Fitting a helical minibinder to ScpB

The target is ScpB, a subunit of the SMC-Scp complex, from the Patescibacteria group. The site is a mostly helical surface where leucines, isoleucines and aromatic rings lie among polar and charged groups. The chemical problem is to cover that greasy surface without leaving its polar neighbors stripped of water and short of partners. Nothing here is measured in a lab: every structure and every outcome is a computed prediction.

The target sequence: MTLDAQLEAVLFAIGGSMTIRRLGEVLQRPASEIEAALLALEARLASGSGLQVTRHGNDVELVTHPDAAEWVRSVAKVEAQAEFSKASLETLSILAYRGPLTRPELEQIRGVQSAIILRNLMLRGVVEAREESRLGQPVYQVTMEFIKHLGLTGLEELPDFSSLHAHPTVEQVLDQLSSPAMPN

The starting binder, 72 residues long: RDEEIEKFFEEAYKEIMEAIEERRRKGGNPLKLFTYILVYYLYYLLYFYSDDIEGLKKEFENFMKRFRKVRR

The two are predicted to dock like this:
């Protein structure tokens, strides 16, 4: 199997970006050979494929060709509805901007039971539970892998994070949960 | 419910999703634009709890102005 075909297989299997350095490590080839094979792969795909290679700095990714966008959009529209429900996106938004939170705190903000959503998001690797001995129960937060997948180095790079983090409206809802006049 | 506010959020959602689809159609990476969906859902949630709906609407309008500058 040619090196450009090996690159194609690895990039397809990963389903995301890889650096040229990492590709060299996986395939046990020098970076110069990886570069040459990437050029060969790009040329082959350009001659009649539904796929193409994109580069961003040292990151390389196998993606769909722009000419296939209408077909991909039709699939992605269906998959987007199935991949992340409204409840999942709502939960991700709360945890990204106001995490970490206990399950009862998340449920107070959402107004609905959240155990199943949290388990689903944890299985997907976008949410994690962290033990918090002071609270006597776990707290939940978005994973660093999720943040890196979005192309960010930390939560503070999220849009409007400084103004939305600990938003007064959210803090009011959480304060109701800890009120001495309310049963816990 | 306030139909005007819900229509406002619905139209904003469509605008963000259209930008994501356009980026994907062009073979680009839509993930940076996806972060704006997270902000959208946070504002939509805050709408149900806010005592100051007009203030929240203004915050969200300013957010949408920033989004429009970044979608390119």
């Amino acid at each position: 199997m040619t090196l450009d075909a090996q690159l194609e297989a690895v990039l397809f299997a990963i389903g995301g970006s890889m650096t040229i350095r990492r590709l060299g490590e996986v395939l046990q080839r020098p970076a110069s050979e990886i570069e040459a094979a990437l050029l060969a792969l790009e040329a082959r795909l350009a001659s009649g494929s539904g796929l193409q290679v994109t580069r961003h700095g040292n990151d390389v990714e196998l993606v769909t060709h722009p000419d296939a966008a209408e077909w991909v959009r039709s699939v992605a529209k269906v998959e987007a509805q199935a991949e992340f429900s409204k409840a999942s996106l709502e939960t991700l938004s709360i945890l990204a901007y106001r995490g970490p939170l206990t399950r009862p705190e998340l449920e107070q903000i959402r107004g609905v039971q959240s155990a199943i959503i949290l388990r689903n998001l944890m299985l997907r690797g976008v949410v994690e539970a962290r033990e918090e001995s002071r609270l006597g129960q776990p707290v939940y937060q978005v994973t660093m892998e999720f943040i890196k997948h979005l192309g960010l180095t930390g939560l503070e790079e999220l849009p409007d994070f400084s103004s939305l983090h600990a938003h007064p409206t959210v803090e009011q809802v959480l304060d109701q949960l800890s009120s001495p006049a309310m049963p816990n | 419910r306030d139909e005007e506010i819900e229509k406002f959020f619905e139209e904003a959602y469509k605008e963000i999703m259209e930008a994501i689809e356009e980026r994907r159609r062009k073979g680009g990476n839509p993930l940076k634009l996806f972060t704006y969906i997270l902000v959208y859902y946070l504002y939509y949630l805050l709408y149900f709890y806010s005592d100051d709906i007009e203030g929240l609407k203004k915050e969200f309008e300013n957010f949408m102005k920033r989004f429009r500058k970044v979608r390119r």

The binder initially lays its second helix across the site, with a few more contacts from the first and third. Each design alters the current lead, the best design so far, and is compared with it. All changes are to the binder.

Let's begin with L38I and Y41A, both in the second helix. Together they are predicted to hurt binding badly. Binder Leu38 originally rests against target Ser93 and Phe146, with a backbone hydrogen bond to Ser93, while binder Tyr41 covers target Lys86 and Leu89. The new binder cannot be placed with confidence, so there are no new contacts to read. Branching near the backbone at 38 and losing a ring at 41 are both plausible causes.

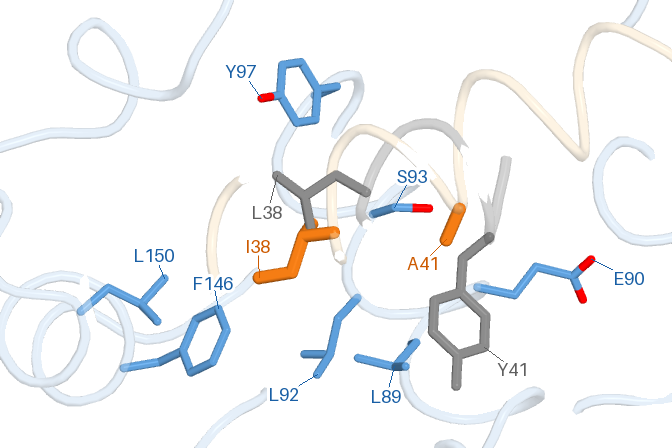
L38I and Y41A near target Leu89, Ser93 and Phe146, with old side chains gray, new ones orange and target residues blue. Throughout, dashed lines are the polar contacts of just the one model drawn; the text goes by what most predictions agree on, which may be fewer bonds.

Summary for L38M, Y41L and L45M: a predicted setback. Binder Met38 keeps the leucine's contacts, but Leu41 reaches target Leu89 without Lys86, and Met45 holds target Glu90 and Ile94 while losing Ile109. Binder Phe34 also slips off target Leu150. All three replacements are hydrophobic, which suggests that shape matters as well as greasiness.

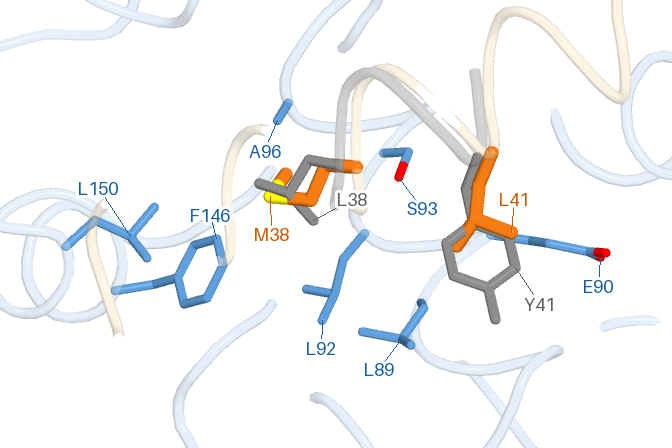
L38M and Y41L beside target Leu89, Ser93 and Phe146.

Against the current lead, L42F with L46I likely wins on binding. Binder Leu42 touches target Tyr97 and Leu164; the larger Phe42 adds Ile94, Val170 and a backbone hydrogen bond to Ser93, apparently filling spare room. Binder Ile46 stays on target His167 and Thr169 but gives up Val170, and binder Tyr43 gains a hydrogen bond to target Asp160. Both changes carry forward.

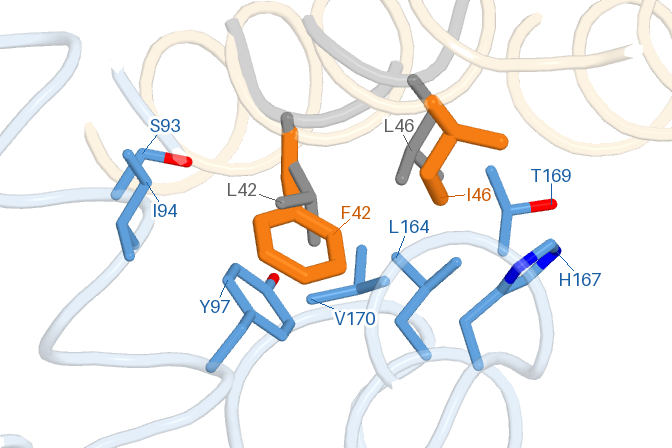
L42F and L46I among target Ile94, Tyr97, Leu164, His167 and Val170.

Next come F34V and Y43F, which are predicted to hurt binding. Binder Phe34 spans target Gln81, Leu89 and Leu150, whereas the short valine only grazes Leu150. Binder Phe43 still lies on target Leu164 but lacks the hydroxyl that bonds to Asp160. Binder Leu45 also trades target Ile109 for Glu90. Either the lost ring or the lost hydrogen bond could account for the decline.

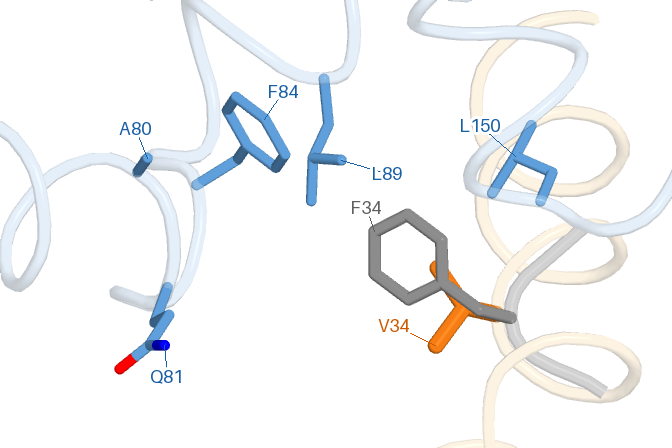
F34V beside target Gln81, Leu89 and Leu150.

In summary, F42Q, Y43F and F63N are a large predicted setback. Binder Gln42 retains only target Tyr97 and Leu164, and position 43 again loses its bond to Asp160. Position 63, in the third helix, merely brushes Asp160 before and after. The binder shifts, pulling its Ile46 off target Thr169 and loosening its Tyr49 from Ile109. A polar amide probably suits the greasy space at 42 poorly, though the other changes may contribute.

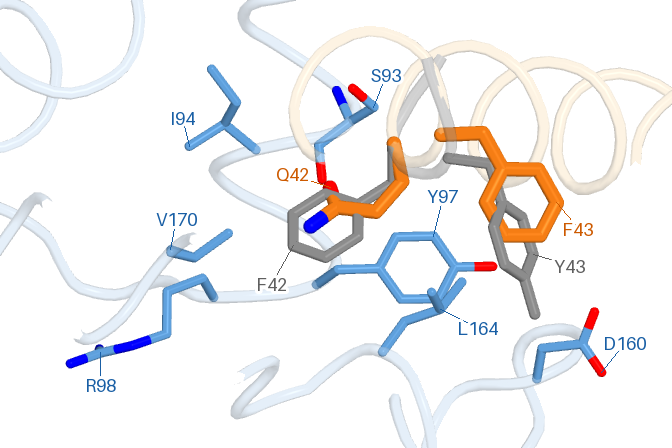
F42Q and Y43F near target Ile94, Tyr97, Asp160 and Leu164.

Compared with the current lead, I46L likely ties on binding. Both isomers sit against target His167 and Thr169, and new contacts from binder Phe34 to target Phe84 and binder Leu38 to target Leu92 bring no clear benefit. Ile46 stays. Because this design undoes half of the earlier successful pair at no evident cost, it points to Phe42 as the source of that gain.

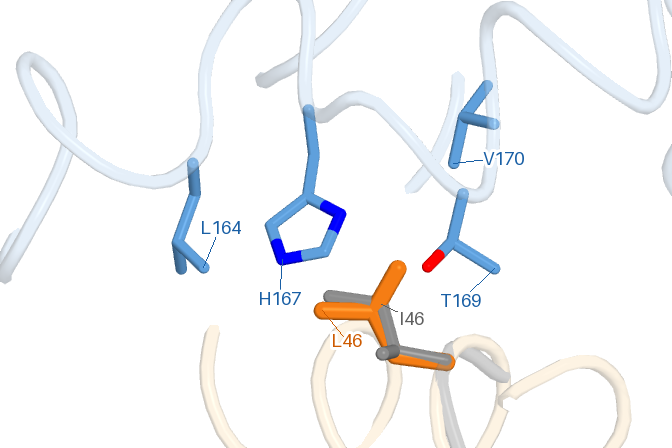
I46L near target His167 and Thr169, with the old binder laid onto the new pose.

Let's talk about V39A. It helps predicted binding. Alanine touches the same target residues as valine, Tyr97 and Pro159, while binder Leu38 now reaches target Leu92 and binder Phe42 reaches target Arg98. The smaller side chain may let the helix settle more snugly, and alanine also favors helical structure more than valine does. Ala39 joins the current lead.

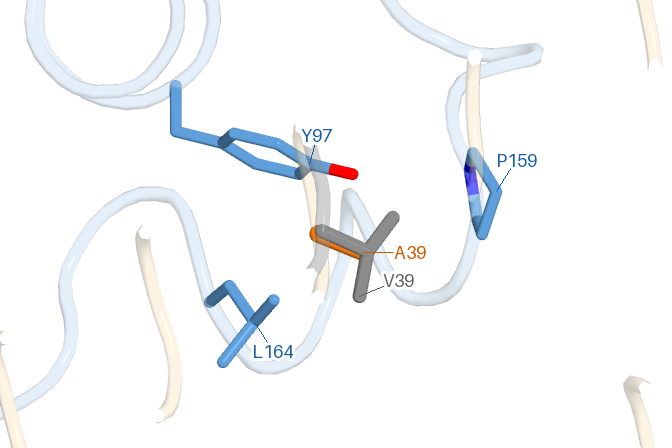
V39A beside target Tyr97, Pro159 and Leu164.

The computed verdict on L45I with R66Y is neutral. Binder Ile45 keeps target Ile94 and exchanges Ile109 for Glu90. In the third helix, binder Arg66 forms a salt bridge with target Asp160, whereas tyrosine finds no lasting partner. Both positions seem to have some latitude, unless the effects cancel. Neither change is kept.

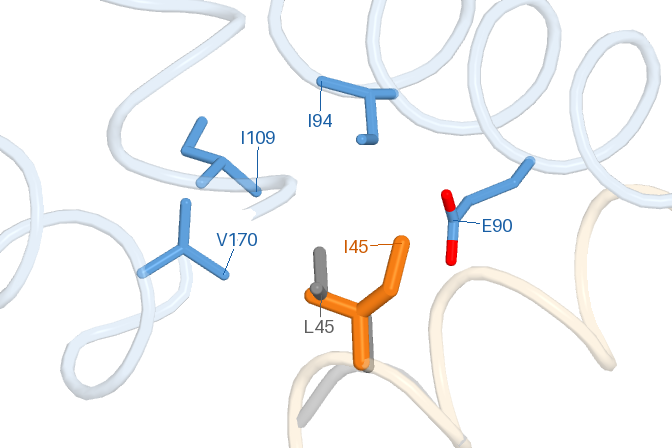
L45I among target Glu90, Ile94 and Ile109.

Against the current lead, I46G with R66N likely loses heavily on binding. Binder Ile46 covers target His167 and Thr169, but glycine scarcely reaches Thr169. Asn66 gives up the salt bridge, and binder Ala39 leaves target Pro159. Since the previous design tolerates losing that bridge, glycine is the stronger suspect: it removes a side chain and tends to destabilize a helix.

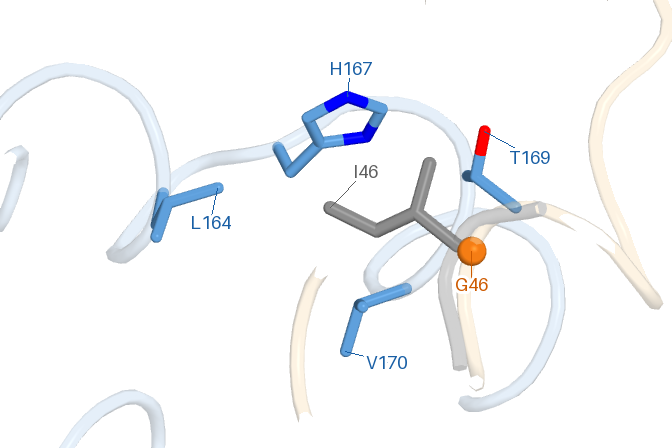
I46G near target His167, Thr169 and Val170.

Now consider L38V, which is predicted to weaken binding. Binder Leu38 reaches target Leu92, Ser93 and Phe146. Valine keeps only Ser93, including the backbone hydrogen bond, and binder Phe42 trades its packing on target Arg98 for Ser93. This lone change suggests that position 38 needs enough length to reach the hydrophobic residues beyond the serine.

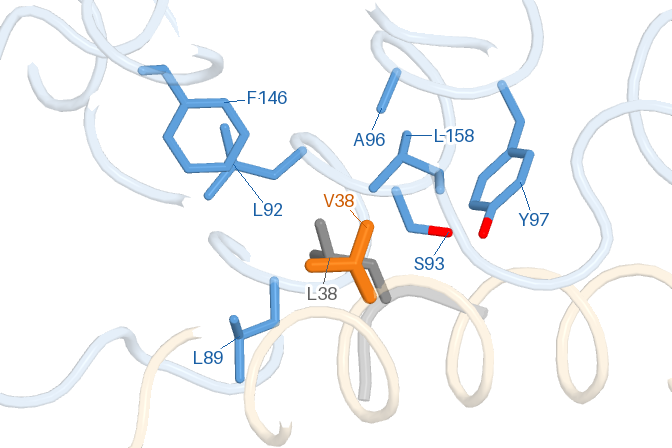
L38V beside target Leu92, Ser93 and Phe146.

Summary for F42L, I46L and Y49R: a setback in modelled binding. Binder Leu42 loses target Ile94, Arg98 and Val170, although Leu46 picks up Val170. Binder Tyr49 hydrogen-bonds to the backbone of target Gln108 and Ile109 and leans on Ile109 and Val173; arginine keeps only the Ile109 bond and the Val173 contact. Binder Ala39 and Leu45 also lose target Pro159 and Ile109, respectively. With I46L neutral earlier, the missing rings are the likelier causes.

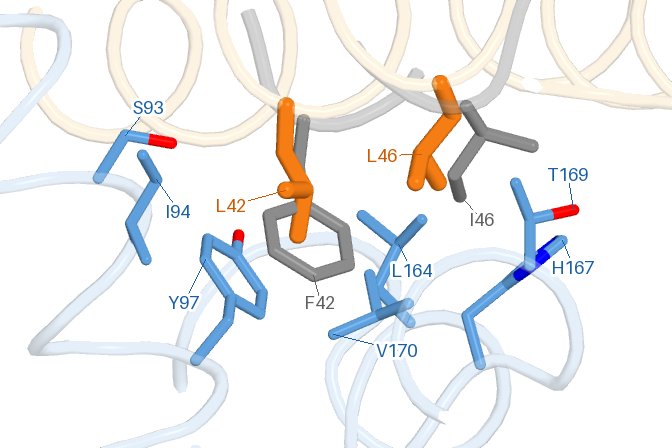
F42L and I46L among target Ile94, Tyr97, His167 and Val170.

Set against the current lead, I37V with Y49W likely ties on binding. Binder Ile37 rests on target Leu89, which valine hardly touches. Trp49 keeps a hydrogen bond to the backbone of target Ile109 and the contact with Val173, but loses the Gln108 bond and the packing on Ile109. Arginine makes these same contacts, so tyrosine's extra ones appear dispensable. The current lead is unchanged.

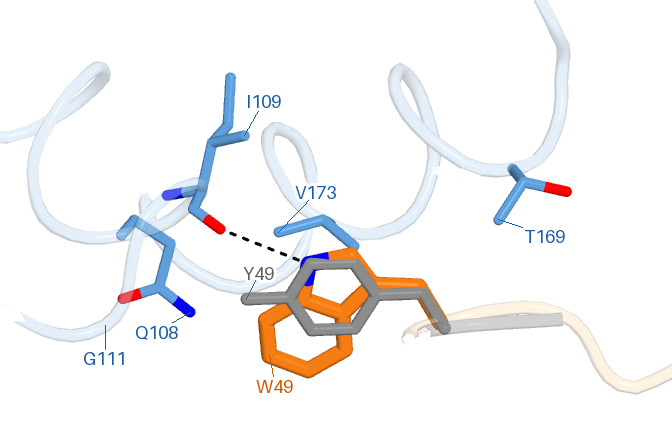
Y49W near target Gln108, Ile109 and Val173.

Let's turn to K32M and I46Q. They are expected to hurt binding severely. Binder Lys32 only skims target Leu150, and methionine makes no stable contact. Gln46 remains against target His167 and Thr169 and even adds a hydrogen bond to His167, while binder Ala39 loses target Pro159. The contacts do not explain so large a drop. Burying an amide may cost more than the new bond repays, but K32M cannot be excluded.

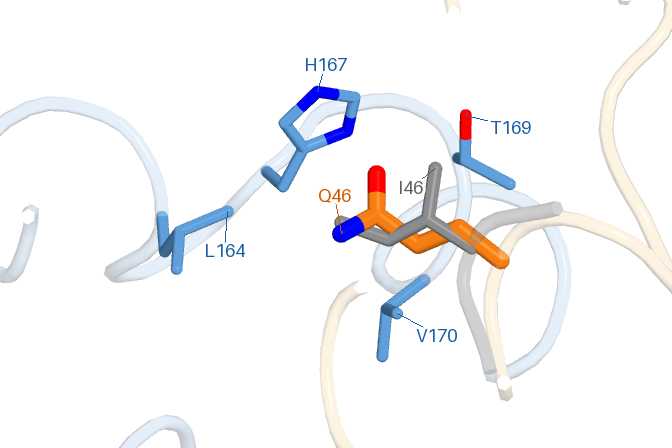
I46Q beside target His167 and Thr169.

Taken together, L31A, I37L and Y41F are a predicted improvement. Binder Ala31 keeps target Leu150 and drops His149. Leu37 lies on target Leu89 as isoleucine did, and Phe41 covers target Lys86, Leu89 and Glu90 as tyrosine did. Elsewhere, binder Tyr13 in the first helix gains target Lys86, and binder Phe34 gains target Phe146. Slightly better seating may be the reason, but no single change can take the credit. All three carry forward.

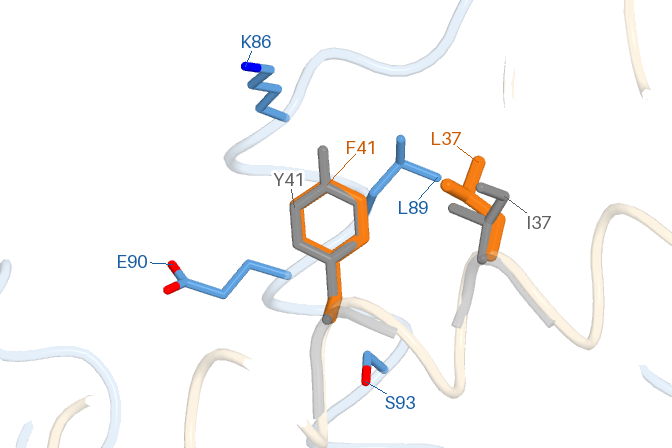
Y41F and I37L near target Lys86, Leu89 and Glu90.

Against the current lead, Y13W, R24G and F63R likely lose on binding by a wide margin. Binder Trp13 abandons the tyrosine's contact with target Lys86, and position 24 has no steady partner either way. Binder Phe63 only grazes target Pro159 and Asp160; Arg63 forms a salt bridge with Asp160, but binder Arg66 loses its own, and Ala39 leaves target Tyr97. Adding a helical glycine or removing Phe63 might also disturb the binder's fold.

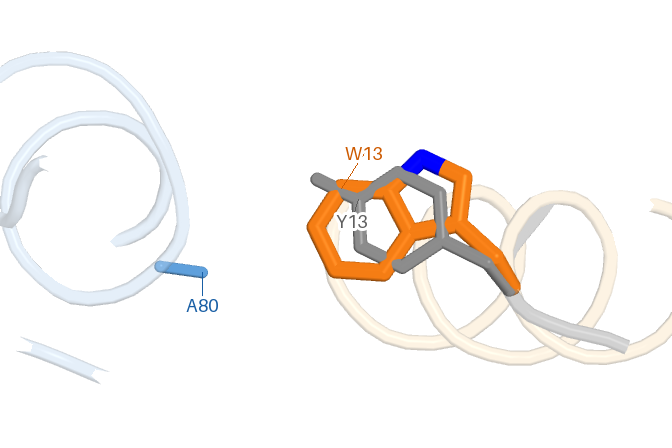
Y13W near target Ala80, with the old binder laid onto the new pose.

Let's look at R66Q. It leaves predicted binding about the same. Binder Gln66 loses the salt bridge to target Asp160 and makes no lasting contact in its place. The bridge therefore seems to contribute little, perhaps because water competes well for both charges. Arg66 stays.

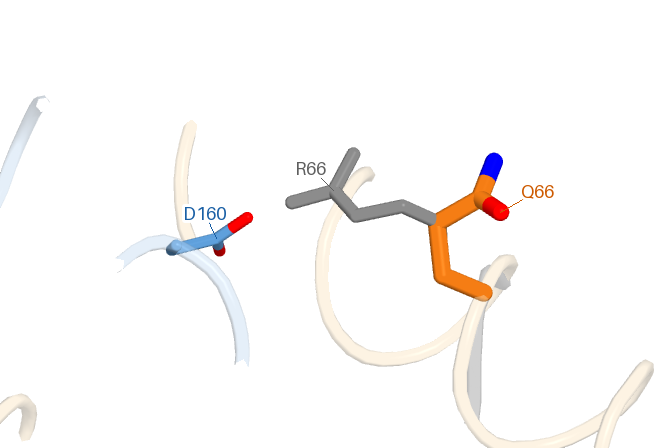
R66Q near target Asp160.

The best design overall is the one that introduces L31A, I37L and Y41F on top of V39A, L42F and L46I. It is predicted to bind far better than the start, and its interface is modelled with confidence.

Its sequence: RDEEIEKFFEEAYKEIMEAIEERRRKGGNPAKLFTYLLAYFFYYLIYFYSDDIEGLKKEFENFMKRFRKVRR

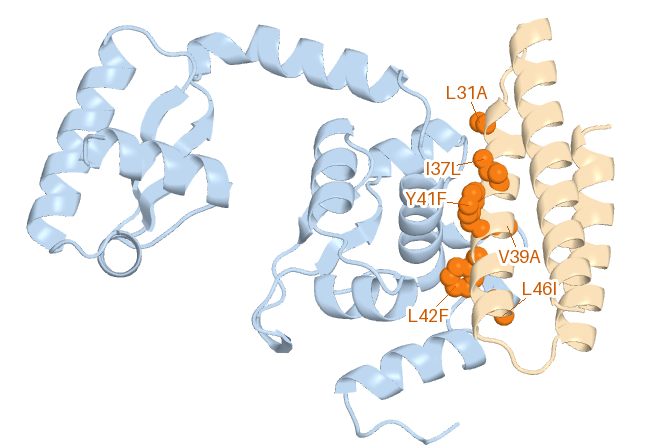
The whole final complex, with the target pale blue, the binder pale orange and side chains that differ from the start as orange spheres.

The predictions favor a binder whose second helix presents a well-fitted hydrophobic face. The clearest preferences are phenylalanine at 42, among target Ile94, Tyr97, Leu164 and Val170; leucine at 38, reaching target Leu92 and Phe146; and a small alanine at 39, against target Tyr97 and Pro159. Position 46 takes leucine or isoleucine beside target His167 and Thr169. Evidence from combined changes also favors rings at 34 and 41, flanking target Leu89, and tyrosine at 43, bonding to target Asp160. There appears to be room for leucine or isoleucine at 45 and tyrosine or tryptophan at 49, while the salt bridge from 66 is optional.

The predictions discourage shortening Leu38 and, less directly, shrinking the rings, placing glutamine at 42 or 46, putting glycine in the helices, or making Phe63 polar. On this surface they reward close nonpolar fit more consistently than an added hydrogen bond or charge pair.